Interviewer: How can a small helical protein grip a loop-rich surface where greasy side chains sit among polar and charged ones? That is the problem posed by this GGDEF domain-containing protein from an unclassified Variovorax.

The target sequence is: MGLGVELVSRLAPLVQDVVITGHDRDAVGMLVFPSAQAGQRPREELTAALLRTMRAMHDEGAGSSRCPVRALVLTSPPDIDAGEITDKGYINQRAVLLRRAAEVERLHADVCDPEVVRGD

The starting minibinder, 79 residues long, is: DETEYYIEKFLERYPEIKEYLEEEDDEDDEYDEYYASYYGRRFINLLAYFYEEGRLSRRQLRVLRRVIRKYLRLRRREQ

Designer: It has to cover nonpolar patches without leaving buried polar groups unpaired. Every structure and outcome here comes from prediction, and none from binding measurements. The starting design has no reliable placement on the target. It is our first incumbent, the best design so far, on which each candidate is built and against which it is judged. Residues are the binder's unless I assign them to the target.

Interviewer: What happens with Y38N in helix 3 and R59E in helix 4?

Designer: The pair is predicted to be damaging. It removes an aromatic ring and reverses a charge, but neither design docks convincingly, so contacts cannot explain the decline.

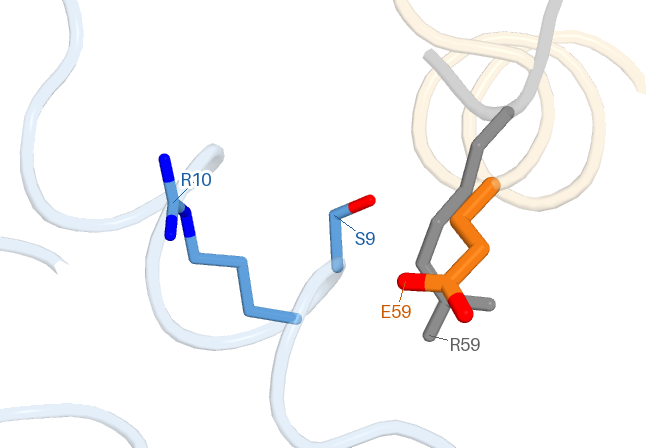
R59E near target S9 and R10, with the old binder laid onto the new pose; close-ups show old side chains in gray, new ones in orange and target residues in blue. Only one of the repeated predictions is pictured each time, with dashes for its possible hydrogen bonds; some don't hold up in repeat predictions, and the text doesn't count them.

Interviewer: And Y31K, in a loop, with Y49W in helix 3?

Designer: These are predicted to be tolerated, leaving the design about level. A pose does emerge, with K31 against target Y90 and W49 against target A36, but the starting design remains the incumbent.

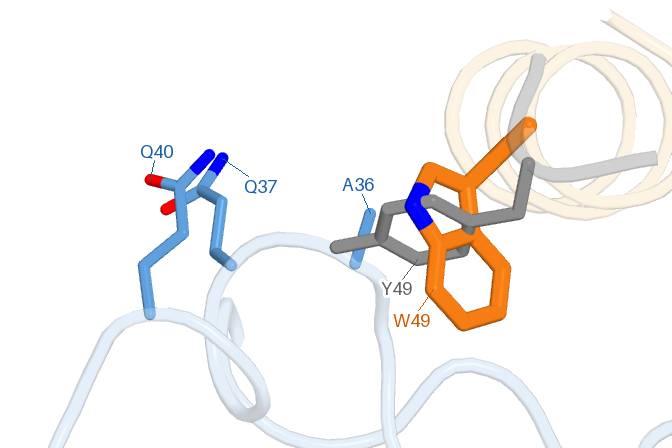
Y49W with target A36, Q37 and Q40.

Interviewer: What about I17A in helix 2 and L46F in helix 3?

Designer: This candidate is predicted to be advantageous and becomes the incumbent. The binder now settles on the target, with F46 against target I80 and I85, while A17 makes no lasting contact. A broad ring plausibly suits those greasy isoleucines, though A17 could contribute indirectly.

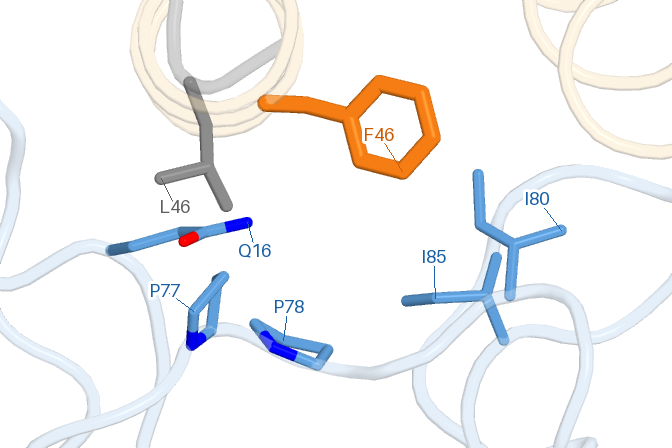
L46F with target Q16, P77, P78, I80 and I85.

Interviewer: Suppose helix 3 takes N45Y and Y49H.

Designer: The prediction is severely damaging. In the incumbent, N45 and Y49 both lie against target Q16 and S35, and Y49 also touches target P77 and hydrogen-bonds to the backbone of target P34. With one side chain enlarged and the other shortened, no reliable pose remains. Either could be responsible.

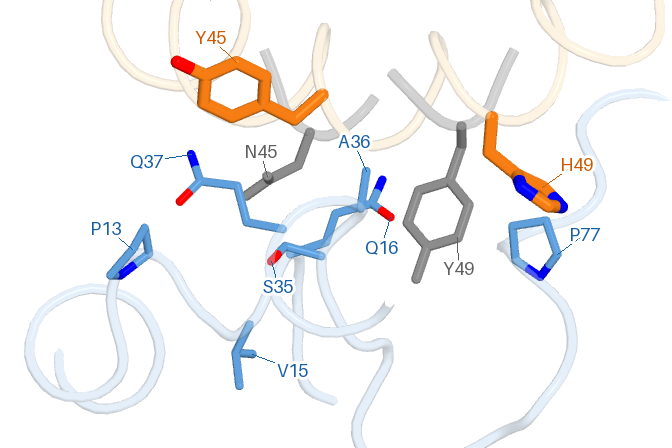
N45Y and Y49H laid onto the earlier pose, near target Q16, S35 and P77.

Interviewer: How does N45D fare with Q60I in helix 4?

Designer: It is predicted to be very damaging, and the docking becomes uncertain. Aspartate puts a charge where neutral N45 meets target Q16 and S35. Q60 rests on target I80 and hydrogen-bonds to target D81, a bond that isoleucine's side chain cannot make.

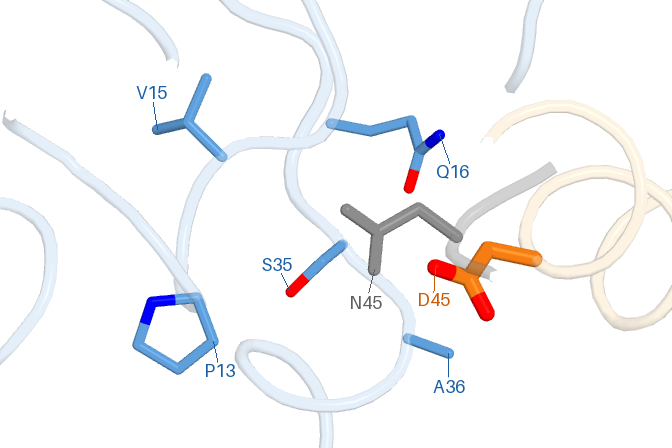
N45D with target Q16, S35 and A36.

Interviewer: What do Y31I and V63I do?

Designer: Together they are predicted to be damaging. Y31 lies against target Y90, and V63, in helix 4, against target I80, but the candidate has no dependable pose. Both replacements are hydrophobic, so shape may matter here: one loses a flat ring and the other gains bulk.

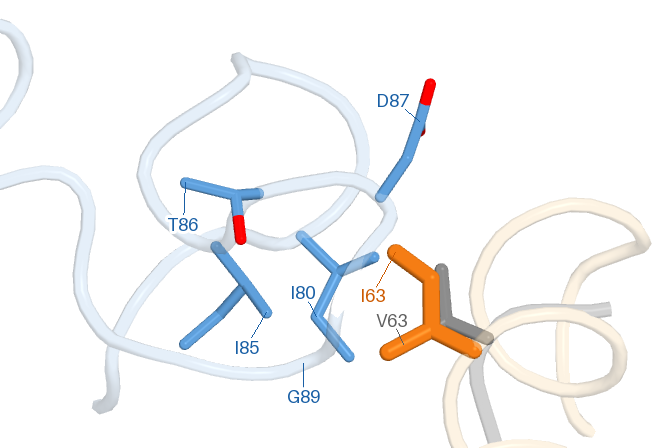
V63I with target I80, I85 and D87.

Interviewer: Take N45R with Q60V.

Designer: A strongly damaging effect is predicted, with no clear placement. Arginine brings length and charge beside target Q16 and S35, while valine gives up the hydrogen bond to target D81. As with N45D and Q60I, the two positions' effects cannot be separated.

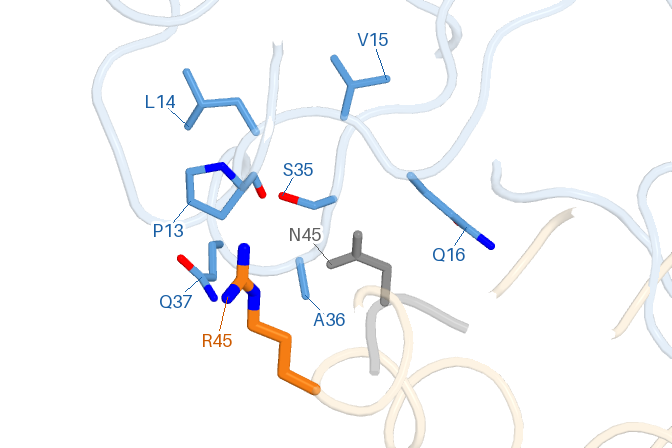
N45R laid onto the earlier pose, near target Q16, S35 and Q37.

Interviewer: What follows from F50M in helix 3 with V63H?

Designer: That combination is predicted to be highly damaging. F50 and V63 both press on target I80 in the incumbent, and the candidate no longer docks reliably. A flexible chain and a polar ring probably make a poorer cover for that isoleucine.

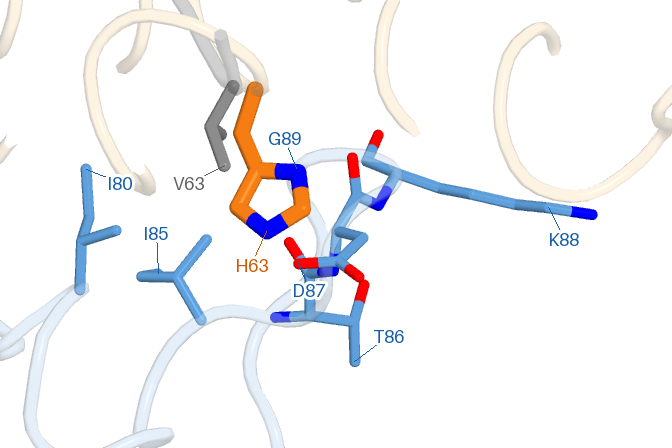
V63H laid onto the earlier pose, near target I80, I85 and D87.

Interviewer: And Y49H with the loop substitution E53P?

Designer: This one is predicted to be strongly advantageous, and it takes over as incumbent. The binder shifts. H49 lies against target A36, giving up the tyrosine's contacts with target Q16, P34, S35 and P77. F46 moves from target I80 to target Q16 and P78, and F50 gains target P77. Meanwhile R42 loses its salt bridge to target D17, and N45 leaves target S35.

Position 53 has no stable target contact before or after, though proline may stiffen its loop. Since Y49H also appears in the damaging pair with N45Y, its effect seems to depend on its company.

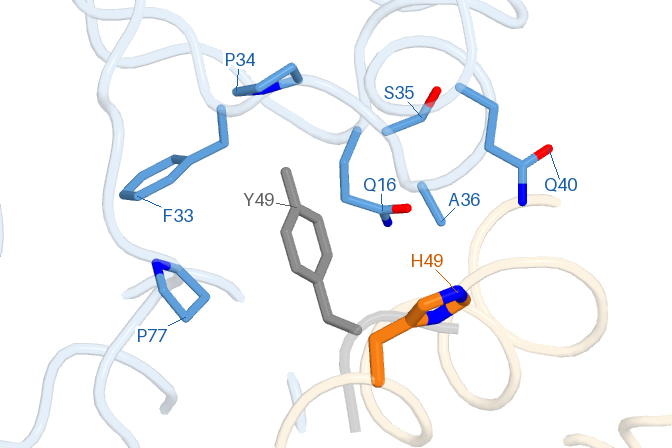
Y49H with target Q16, P34, S35, A36 and P77.

Interviewer: What about D32S and Y51F, both in loops?

Designer: They are predicted to be very damaging. Position 32 stays clear of the target either way. Y51, however, rests on target I80 and hydrogen-bonds to the backbone of target P78 and I80. F51 keeps none of this, the pose shifts, and F50 leaves target P77. The missing hydroxyl is the likeliest cause, though it is not tested alone.

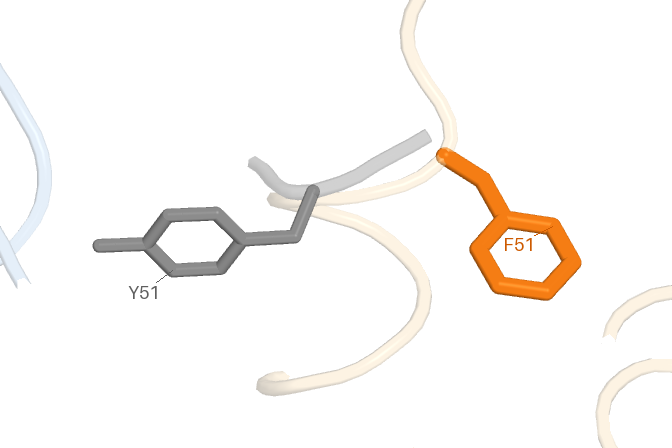
Y51F with the old binder laid onto the new pose, and no target residue close enough to draw.

Interviewer: Consider the loop substitutions E27Q and D32F.

Designer: Here the predicted effect is severely damaging, and the pose becomes unreliable. Both remove a negative charge, but neither original residue holds a persistent target contact, so the contacts offer no explanation.

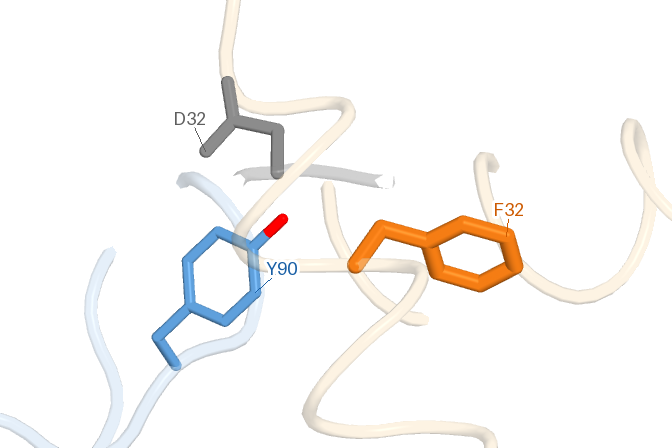
D32F laid onto the earlier pose, near target Y90.

Interviewer: What of V63L and K70A in helix 4?

Designer: Those are predicted to be heavily damaging, leaving no trustworthy pose. V63 sits against target I80 and I85, whereas K70 only grazes target K88 and Y90. Isoleucine, histidine and leucine at 63 all appear in damaging pairs, which suggests a snug space suited to valine.

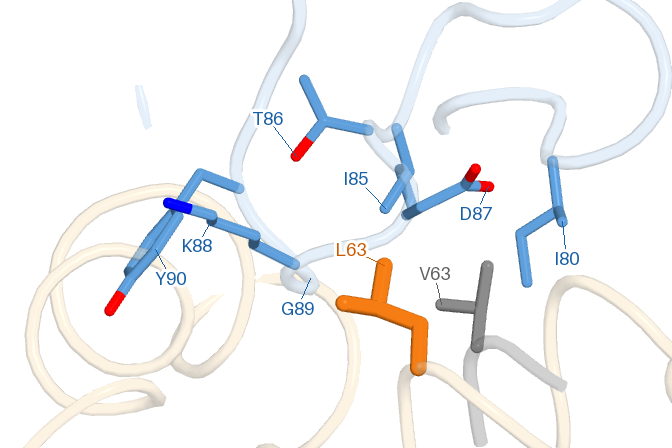
V63L laid onto the earlier pose, near target I80, I85 and D87.

Interviewer: How about Y35W, in a loop, with R59L?

Designer: The candidate is predicted to be very damaging, and its placement is uncertain. Tryptophan enlarges a ring that lies against target Y90. R59 rests on target I80 and D81, hydrogen-bonds to the backbone of target I80 and forms a salt bridge with target D87. Leucine could offer packing, but neither polar interaction.

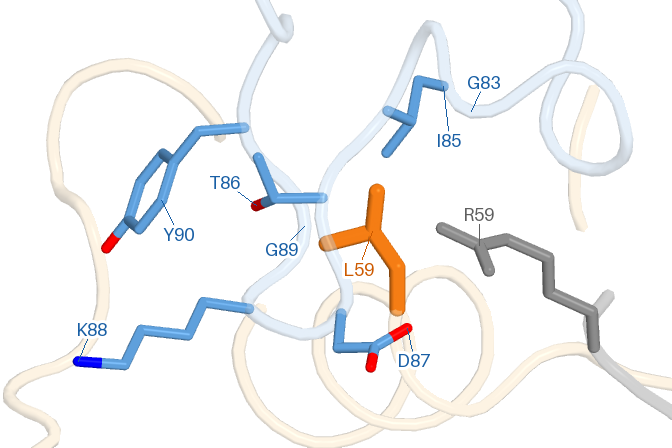
R59L laid onto the earlier pose, near target G83, I85 and D87.

Interviewer: And Q60I with R62L, both in helix 4?

Designer: Predictions make this strongly damaging, with no settled pose. Q60 hydrogen-bonds to target D81, and R62 forms a salt bridge with target D87. Hydrocarbon side chains would deprive both aspartates of those partners, a plausible reason for the decline.

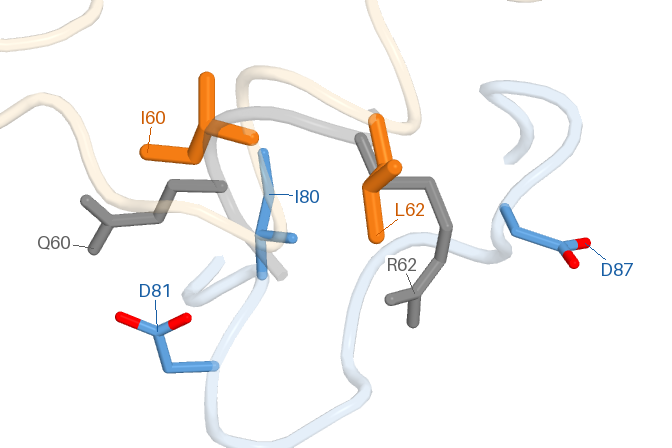
Q60I and R62L with target I80, D81 and D87.

Interviewer: What happens with F46M and Q60F?

Designer: They are predicted to be severely damaging, and reliable docking disappears. Methionine replaces the ring lying against target Q16 and P78, while phenylalanine at 60 cannot hydrogen-bond to target D81. Every replacement tried for Q60 lacks that ability, though each comes with another substitution.

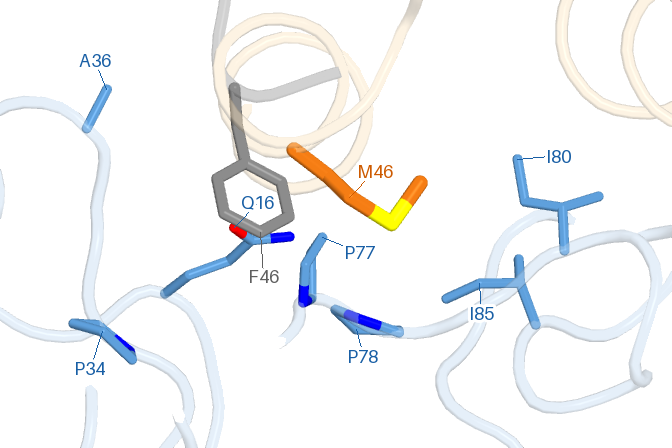
F46M with target Q16, P77, P78 and I80.

Interviewer: What about Y39A in helix 3 and R66I in helix 4?

Designer: The pair is predicted to be highly advantageous and gives a new incumbent. Y39 lies against target Q16 and Y90 and hydrogen-bonds to target D17, whereas A39 makes a backbone hydrogen bond to target Q16. Y34 takes over the bond to target D17, and both it and D32 now touch target Y90, so removing the ring may make room for that loop. At 66, arginine touches target K88, while isoleucine meets both target D87 and K88, perhaps also relieving repulsion between positive charges. Either substitution could drive the gain.

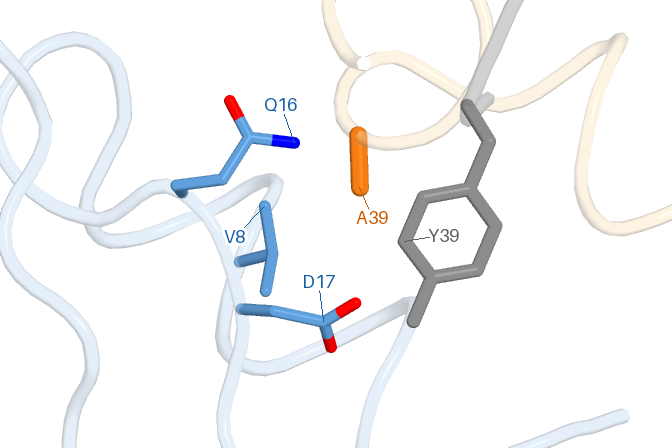
Y39A with the old binder laid onto the new pose, near target V8, Q16 and D17.

Interviewer: Which design is best overall?

Designer: That one, carrying I17A, Y39A, L46F, Y49H, E53P and R66I. It is predicted to be far better than the start, with a confidently modelled interface.

Its sequence is: DETEYYIEKFLERYPEAKEYLEEEDDEDDEYDEYYASYAGRRFINFLAHFYEPGRLSRRQLRVLRIVIRKYLRLRRREQ

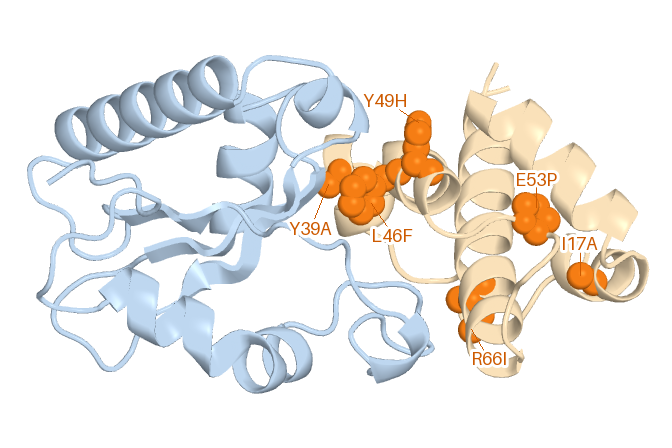
The final complex, with the target pale blue, the binder pale orange and side chains that differ from the start as orange spheres.

Interviewer: So what does this target want from a binder?

Designer: The predictions favor a nonpolar center with polar partners around it. Target I80 and I85 are covered by F43, L47, L64 and a compact valine at 63. Aromatic F46 and F50 meet target P78 and P77, H49 rests on target A36, and Y51 offers a hydroxyl to the target's backbone.

Around that center, the models favor hydrogen-bonding side chains at 57 and 60 for target D81, and arginines at 59 and 62 along the target loop bearing D81 and D87. They also favor small A39 beside target Q16, uncharged I66 beside target K88, and D32, Y34 and Y35 around target Y90, with Y34 bonding to target D17.

They disfavor enlarging V63, removing the Y51 hydroxyl, thinning the aromatic cover at 46 and 50, and making 59, 60 or 62 hydrophobic. Because all substitutions come in pairs, each single-position preference remains an inference.